A nanobody against the putative peroxiredoxin Bcp

The most distinctive residue of this site on the putative peroxiredoxin Bcp was a loop glycine, which, having no side chain, left its backbone open to an approaching binder. Around it lay a helix bearing an alanine and a proline, several strand isoleucines and a scattering of acidic side chains. The binder was a nanobody of 119 residues. Nothing here was measured at the bench, and every structure and every effect on binding is a computed prediction.

Target sequence: MLKINDKAPEFCLANQDDIEICLRDLKGKWIVLYFYPKDNTPGCTTEACEFTEAAPDFSELDAIILGVSADSTKKHRNFIEKKELGITLLSDEETTMMQEYGVWQKKKNFGKEYMGIVRTTFIIDPHGVIKAVFEKVKVKDHVAKVKVELQELQKL

Starting nanobody: QVQLQESGGGLVQAGGSLRLSCAASGSISRIYNMGWYRQAPGKLRELVAAILAGGLTLYADSVKGRFTISRDNAKNTVYLQMNSLKAEDTAVYYCNAQGWSDGKARKYWGQGTQVTVSS

Modelled complex:
């Protein structure tokens, strides 16, 4: 898992519209980067909807919201349409970005081990430096906490 | 309710330029994404350019380097400057906005403006 003051690893991934977004093109912007397990599941839907609800607030803070999962760009389009989402979702089907960010980890379900995404949110500053890490996120109140943390970071 | 009013479409020679405008009015305080889509006859509607929450600009590969999207926040107006126009840019161009209203995300569409590029 990456730590506060680490450089955010570079990424270039397609969004739901098959448009490639690279970290290098986002320099000068605050970024809220969240990783979630899978499209169209209850917790992931709640998280995406809450980020969508807060999108105007993050826009006023000059912050970009990016969600990342291993789902395809087509699955992201379907998720956005079905749940009426207003945020950008990136497709990391090969899990390369997830591994570089340290969120692709061994997990247990009913005693069985498997590899999967740990629900994690990073705040990245305009210089590409990680300034906050929310590990093993519980979705309740998470988006509100991210917003408060971003506001505090911007005062420094 | 949000209303989107488009202007600036028309007929132009290949290599020429047009500037589209889209003004948002009504209950606009919670709009966080604005952009342009286009649809040519027999094709699906496709994203051309967008300005997303936080100021992220996106461009379709087919228009990158030729089109520029910009936003006047004071007027809640988005512009699409289209340079070096090609015949394949001929389409109806639609303004789009996304906002949060009444407990859900809402998408708003303009009626579209025709852009025709003659050779």
């Amino acid at each position: 898992m990456l730590k506060i003051n680490d450089k955010a690893p570079e990424f270039c991934l397609a969004n739901q519209d098959d448009i490639e977004i690279c970290l290098r093109d986002l320099k000068g912007k605050w970024i809220v980067l969240y990783f979630y397990p899978k499209d169209n599941t209850p917790g992931c839907t709640t998280e995406a909807c809450e980020f969508t609800e807060a999108a105007p607030d993050f826009s006023e803070l000059d912050a970009i919201i990016l969600g990342v999962s291993a789902d395809s760009t087509k699955k992201h389009r379907n998720f956005i349409e079905k749940k009426e989402l207003g945020i950008t979702l990136l497709s990391d089907e090969e899990t390369t970005m997830m591994q570089e960010y340290g969120v692709w980890q061994k997990k247990k379900n009913f005693g069985k081990e498997y590899m999967g995404i740990v629900r994690t949110t990073f705040i990245i500053d305009p210089h590409g430096v990680i300034k906050a890490v929310f590990e093993k996120v519980k979705v309740k109140d998470h988006v509100a906490k991210v917003k408060v943390e971003l506001q505090e970071l911007q005062k420094l | 309710q949000v209303q989107l009013q488009e202007s600036g479409g028309g007929l132009v020679q290949a290599g020429g330029s047009l500037r589209l405008s889209c003004a948002a009015s009504g209950s606009i305080s919670r709009i966080y994404n604005m952009g342009w889509y286009r649809q040519a006859p027999g094709k699906l509607r496709e994203l051309v350019a967008a300005i997303l929450a936080g100021g992220l600009t996106l461009y379709a590969d087919s228009v990158k380097g030729r089109f520029t999207i910009s936003r006047d926040n004071a007027k809640n107006t988005v512009y699409l400057q289209m340079n070096s126009l090609k015949a394949e840019d001929t389409a109806v161009y639609y303004c789009n906005a996304q906002g949060w209203s009444d407990g859900k995300a809402r998408k708003y569409w303009g009626q579209g403006t025709q852009v025709t590029v003659s050779s």

Residues are numbered sequentially along each chain, without an antibody numbering scheme. In the starting model, the nanobody's CDR1 lay over the target's Ala55, Pro56 and that glycine, Gly86. CDR2 reached the target's Lys29, Ser59 and isoleucines, framework Leu47 met the target's Asp17 and Ile19, and CDR3 rested Trp100 against the target's Thr52 and Glu53. All substitutions were in the nanobody, and each variant was built on and compared with the best design so far, called the baseline.

1. Arg30Ser, in CDR1, reduced predicted binding. The arginine had lain against the target's Pro56 and formed a salt bridge with its Asp57, whereas serine only grazed the proline. A short, neutral side chain could not replace the ion pair, and nothing new made up for it, which probably explained the loss in this background. The starting design remained the baseline.

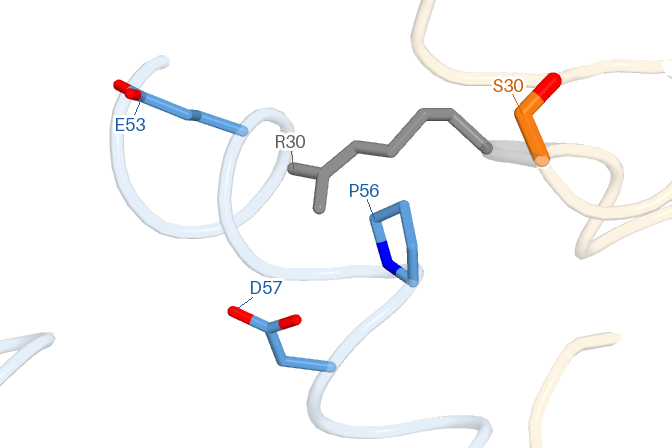
Arg30Ser near the target's Glu53, Pro56 and Asp57, with the old side chain in gray, the new one in orange and target residues in blue. Dashes in these pictures mark polar contacts in a single prediction; the text goes by what most predictions agree on, which may be fewer bonds.

2. With Asn33Asp, also in CDR1, predicted binding was greatly reduced. The asparagine had made a hydrogen bond to the backbone of the target's Gly86, and the variant could not be placed reliably on the target. Aspartate has nearly the same shape but lacks the amide hydrogen-bond donor and carries a negative charge. Either difference could have been costly beside a backbone carbonyl on an acidic surface, and Asn33 stayed.

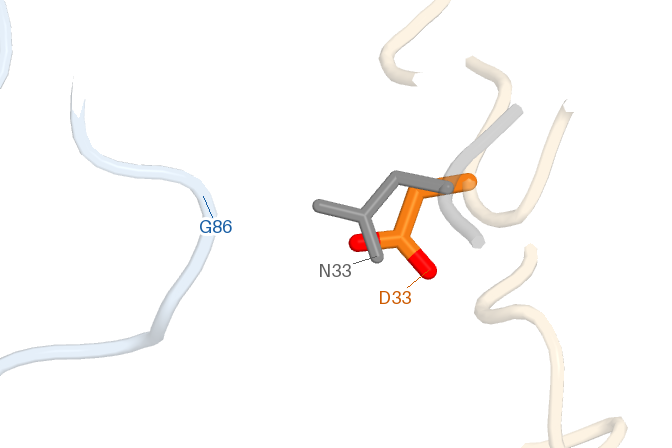
Asn33Asp beside the target's Gly86.

3. Tyr32Lys was far inferior by the score. The CDR1 tyrosine had covered the target's Ala55, Pro56 and Gly86, but lysine found no lasting partner and the nanobody shifted. Its Trp100 gained contact with the target's Ala55 and Pro56 and a hydrogen bond to the backbone of Thr52. Meanwhile its Arg30 lost the salt bridge, Asn33 the backbone bond and Ala53 the contact with the target's Ser59. A flexible, charged chain was evidently a poor replacement for a flat ring on this largely nonpolar patch, so the baseline stood.

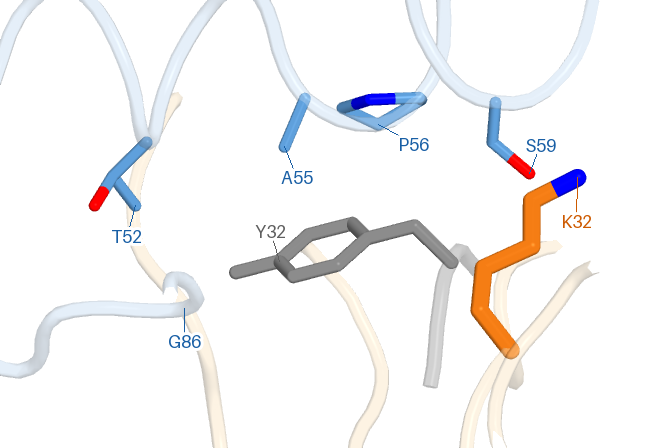
Tyr32Lys with the target's Thr52, Ala55, Pro56, Ser59 and Gly86.

4. Tyr32His, Gly54Ile and Gly55Ser together sharply reduced predicted binding. No dependable pose emerged. Besides shrinking the CDR1 ring, the variant replaced both CDR2 glycines: Gly54 had hydrogen-bonded through its backbone to the target's Lys29 and Ser59, and Gly55 had brushed Lys29. Glycine permits turns and close approaches that other residues resist, so the loop may have been strained, but the three effects could not be separated. None of the substitutions was kept.

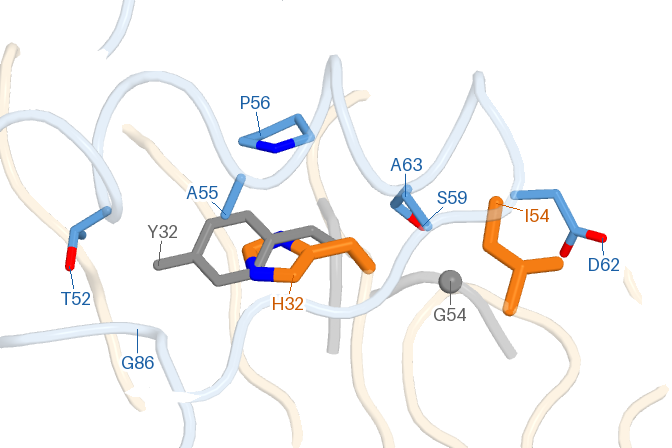
Tyr32His and Gly54Ile with the target's Thr52, Ala55, Pro56, Ser59, Asp62, Ala63 and Gly86.

5. The combination of Arg30Ser, Trp100Thr and Lys107Arg improved predicted binding. Ser30 lay against the target's Pro56 without the old salt bridge, and Thr100 gave up the tryptophan's contacts with Thr52 and Glu53 for a faint one with Pro56. The nanobody's Ala53 also eased away from the target's Ser59.

The gains were in CDR3. Where Lys107 had had no regular partner, Arg107 bonded through its backbone to the target's Glu84 and also made a hydrogen bond to the backbone of Leu85. The nanobody's Gln98 picked up a bond to the Glu84 backbone. Since Arg30Ser alone had been unfavorable, the benefit presumably depended on the CDR3 changes, though neither was tested alone. All three substitutions entered the new baseline.

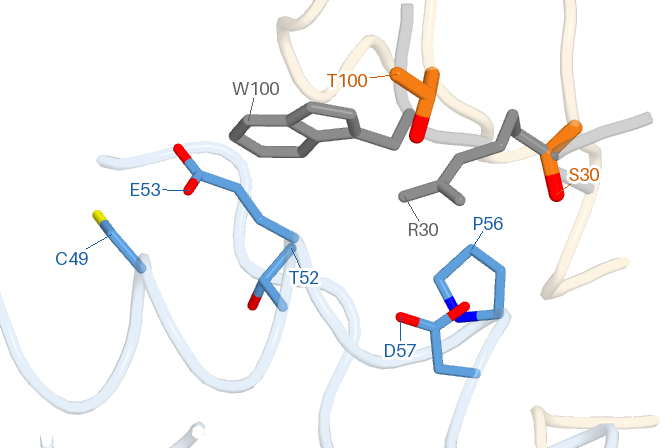
Arg30Ser and Trp100Thr with the target's Cys49, Thr52, Glu53, Pro56 and Asp57.

6. Leu52Asn, in CDR2, left predicted binding much reduced. The leucine had made only glancing contact with the target's Thr88, yet with asparagine the model could not settle on a pose. So light a contact hardly explained the result. The nonpolar side chain may instead have supported the nanobody's own loops, a job for which a polar amide is poorly suited. The baseline kept its leucine.

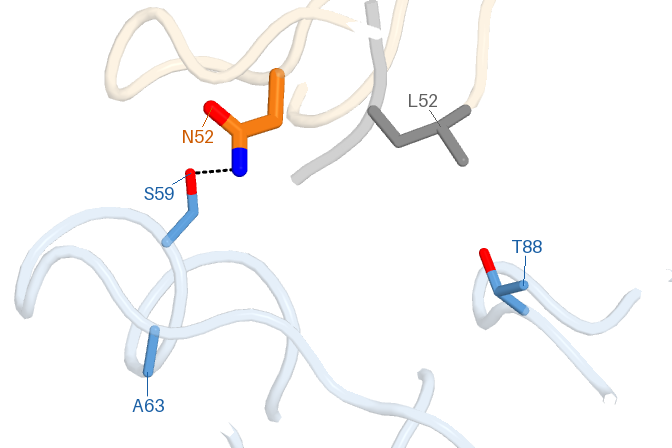
Leu52Asn near the target's Ser59, Ala63 and Thr88.

7. Next door, Ala53Leu proved far inferior by the score. The alanine had sat just within reach of the target's Ala55, Ser59, Ala63 and Ile64, and the leucine variant had no trustworthy placement. A methyl group with that many near neighbors probably had little room to grow, so crowding was the likely cause. Ala53 was retained.

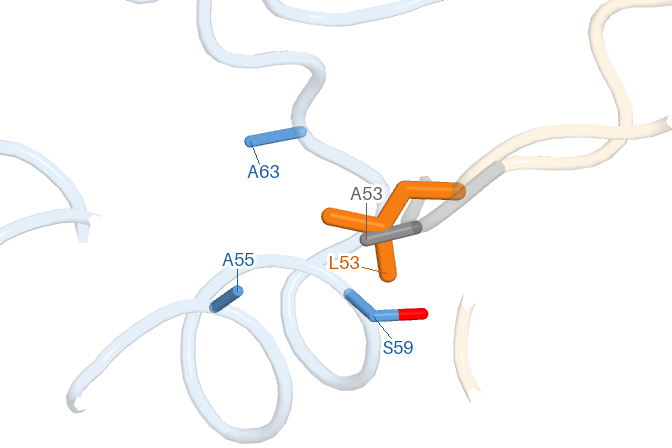
Ala53Leu facing the target's Ala55, Ser59 and Ala63.

8. Predicted binding was reduced by Tyr32Leu, Arg106Tyr and Arg107Ser in combination. Leu32 still covered the target's Ala55, Pro56 and Gly86, so an aliphatic side chain could occupy the tyrosine's patch. In CDR3, however, neither Tyr106 nor Ser107 held on to the target, whereas Arg106 had skimmed Glu84 and Arg107 had bonded to Glu84 and Leu85. The nanobody's Asn33 and Gln98 also lost their hydrogen bonds to the target backbone.

Glu84 found other partners, gaining a salt bridge from the nanobody's Lys104 and a backbone-to-backbone bond from its Ala105. These apparently did not repay the losses, although no single substitution could be blamed. The baseline did not change.

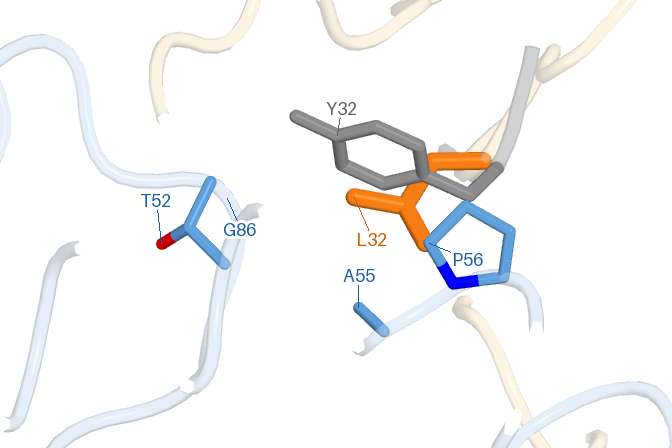
Tyr32Leu with the target's Thr52, Ala55, Pro56 and Gly86.

9. A variant carrying Ser30Gly, Tyr32Ser and Arg106Val had greatly reduced predicted binding. Its position on the target was left uncertain. The substitutions removed both CDR1 side chains that had lain on the target's Pro56, along with a positive charge near its Glu84. Serine seemed too small to cover the tyrosine's patch, but the other two changes could also have contributed, and all three were dropped.

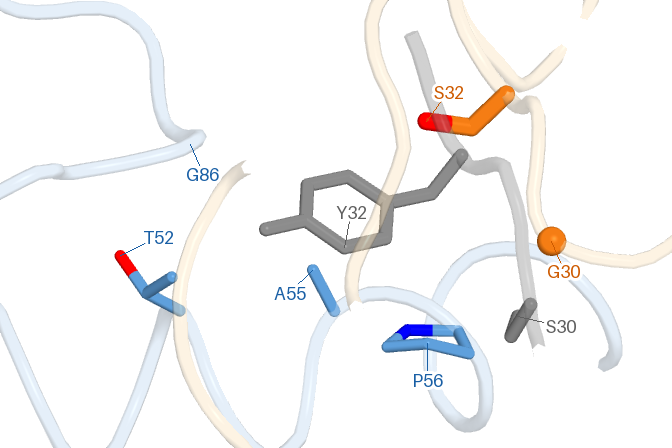
Tyr32Ser and Ser30Gly with the target's Thr52, Ala55, Pro56 and Gly86.

10. Ala53Gly left predicted binding essentially unchanged. Glycine stayed in light contact with the target's Ser59, Ala63 and Ile64 but no longer reached Ala55. The nanobody's neighboring Gly54 lost its backbone hydrogen bonds to the target's Lys29 and Ser59, surprisingly at no clear cost. Together with the leucine result, this suggested that position 53 mainly needed to be small. The baseline kept alanine.

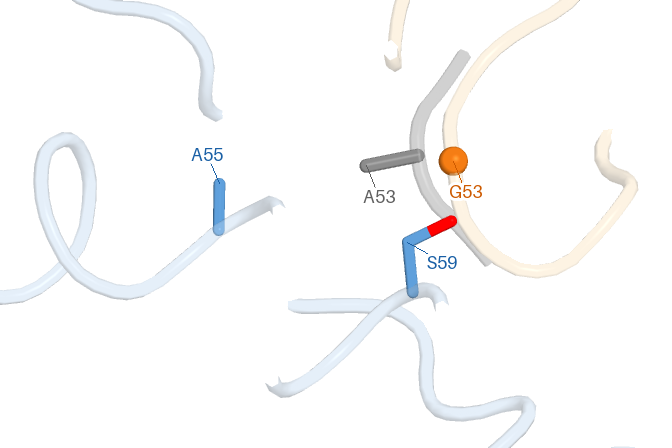
Ala53Gly beside the target's Ala55 and Ser59.

11. Leu52Ser was far inferior to the baseline by the score. In place of the leucine's marginal contact with the target's Thr88, there was no credible pose to inspect. A second small, polar residue had now behaved like asparagine, strengthening the inference that this position needed nonpolar bulk. Serine was not adopted.

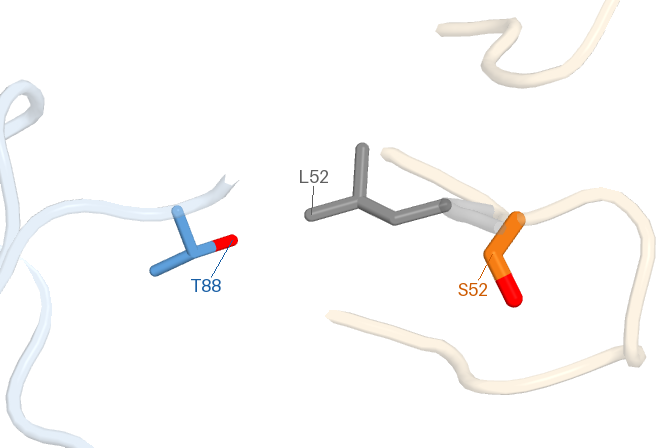
Leu52Ser near the target's Thr88, with the variant superimposed on the earlier design's pose.

12. With Leu52Ile, predicted binding was improved. Isoleucine grazed the target's Thr88 just as leucine had, so the contacts did not account for the gain. It preserved the size and nonpolar character that asparagine and serine lacked, and its branch close to the backbone may have steadied the start of CDR2. This variant became the baseline.

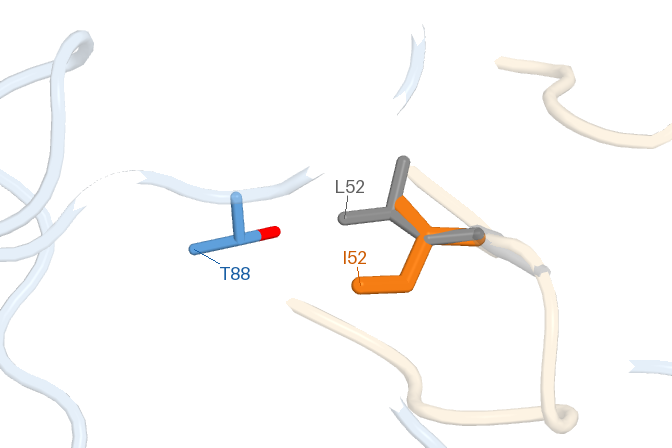
Leu52Ile near the target's Thr88.

13. Asn33Pro, Leu56Phe and Ala105Val, made together, greatly reduced predicted binding. Pro33 rested against the target's Gly86 but could not donate the asparagine's hydrogen bond. In CDR2, Phe56 kept the leucine's contacts with the target's Leu26 and Ile64 and added Asp25. In CDR3, Val105 pressed against the target's Thr52 and Glu53, where alanine had only skimmed Thr52 and Glu84.

Elsewhere, the nanobody's Tyr37 gained a hydrogen bond to the target's Asp17, Arg106 formed a salt bridge with Glu84, and Arg107 leaned on that same glutamate. Against this, Tyr32 lost the target's Ala55 and Arg107 its bond to the Leu85 backbone. The added contacts thus did not make a better design. Proline was a plausible culprit, given the earlier result with Asn33Asp, but it was not isolated, and the whole set was discarded.

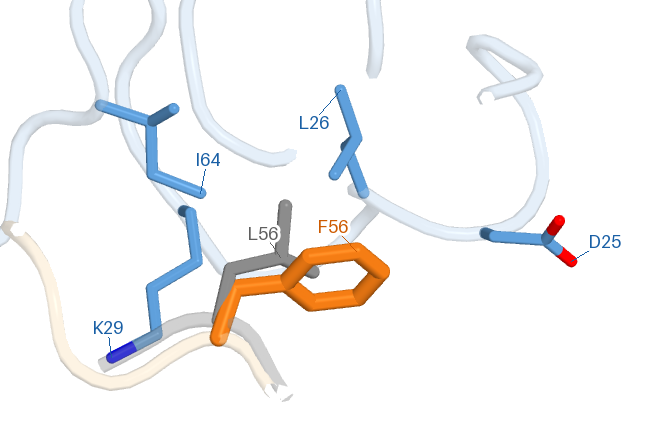
Leu56Phe with the target's Asp25, Leu26, Lys29 and Ile64.

14. After Tyr59Leu, predicted binding was about the same. Both side chains made only fleeting contact with the target's Ile19. This CDR2 position lay at the rim of the interface, where the ring and its hydroxyl appeared to contribute little. Tyrosine stayed in the baseline.

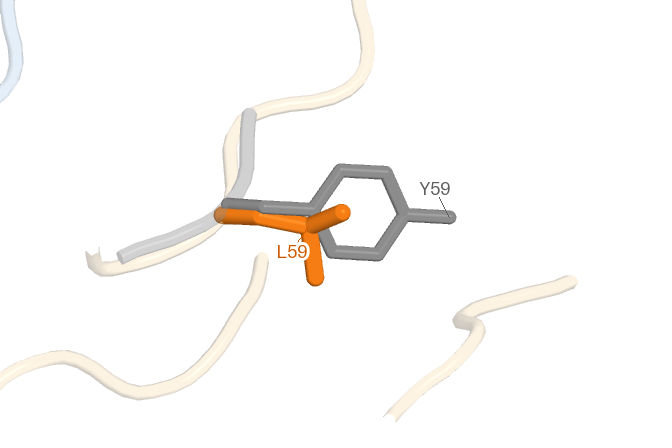
Tyr59Leu, with no target residue close enough to be drawn.

15. Gln98Asn, in CDR3, was superior by the score. Glutamine had hydrogen-bonded to the backbone of the target's Glu84 and Leu85. Asparagine, shorter by one methylene, kept the Leu85 bond and settled against Gly86. The nanobody's framework Tyr37 now touched and hydrogen-bonded to the target's Asp17, while its Arg107 gave up the Leu85 bond and gained contact with Ile80. The shorter amide may have let this face of the nanobody seat more closely, and it was carried into the baseline.

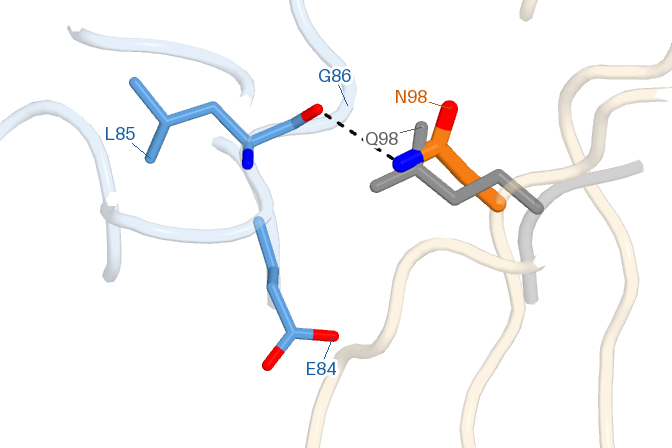
Gln98Asn beside the target's Glu84, Leu85 and Gly86.

16. Tyr32Glu reduced predicted binding by a wide margin. With the ring gone from the target's Ala55, Pro56 and Gly86, the model offered no convincing complex. A carboxylate would be costly to bury there, and nearby acidic residues on the target may have repelled it. Both charges had now fared badly as single substitutions at this position, and Tyr32 stayed.

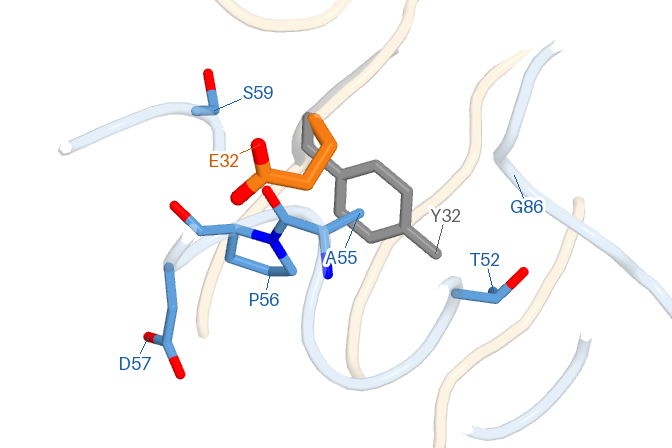
Tyr32Glu with the target's Thr52, Ala55, Pro56, Asp57, Ser59 and Gly86, with the variant superimposed on the earlier design's pose.

The best design overall was variant 15, which carried Arg30Ser, Leu52Ile, Gln98Asn, Trp100Thr and Lys107Arg. Its predicted binding was greatly improved over the start, and its interface was modelled with confidence.

Final nanobody: QVQLQESGGGLVQAGGSLRLSCAASGSISSIYNMGWYRQAPGKLRELVAAIIAGGLTLYADSVKGRFTISRDNAKNTVYLQMNSLKAEDTAVYYCNANGTSDGKARRYWGQGTQVTVSS

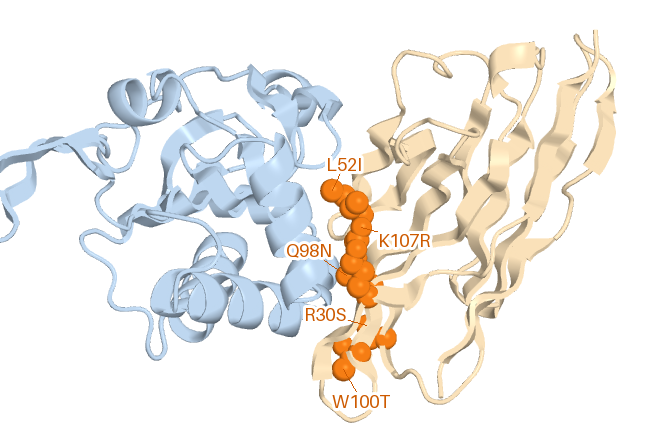
The final complex, with the target in pale blue, the nanobody in pale orange and the side chains that differ from the start as orange spheres.

What the predictions favored, above all, was a close fit around the target's Gly86. That meant a broad, uncharged side chain at nanobody position 32, with tyrosine the best tried, to cover the glycine along with Ala55 and Pro56. It also meant short, neutral amides at 33 and 98 to bond to the backbone of the target's Gly86 and Leu85. Beside them, the best design placed Arg106 and Arg107 in salt bridges with the target's Glu84 and Glu81, respectively, although neither arginine was tested alone.

In CDR2, the predictions favored a branched, nonpolar residue at 52, preferably isoleucine, and a small one at 53, with Gly54 retained near the target's Lys29 and Ser59. The nanobody's Leu47, Leu56 and Leu58 supplied nonpolar cover for the target's Ile19, Ile21, Leu26 and Ile64, and its Tyr37 bonded to Asp17, though none was varied in isolation. Position 59 tolerated leucine, and Arg30 and Trp100 could be given up when Arg107 came in with them. The predictions argued against either charge at 32, aspartate at 33, small polar residues at 52 and bulk at 53.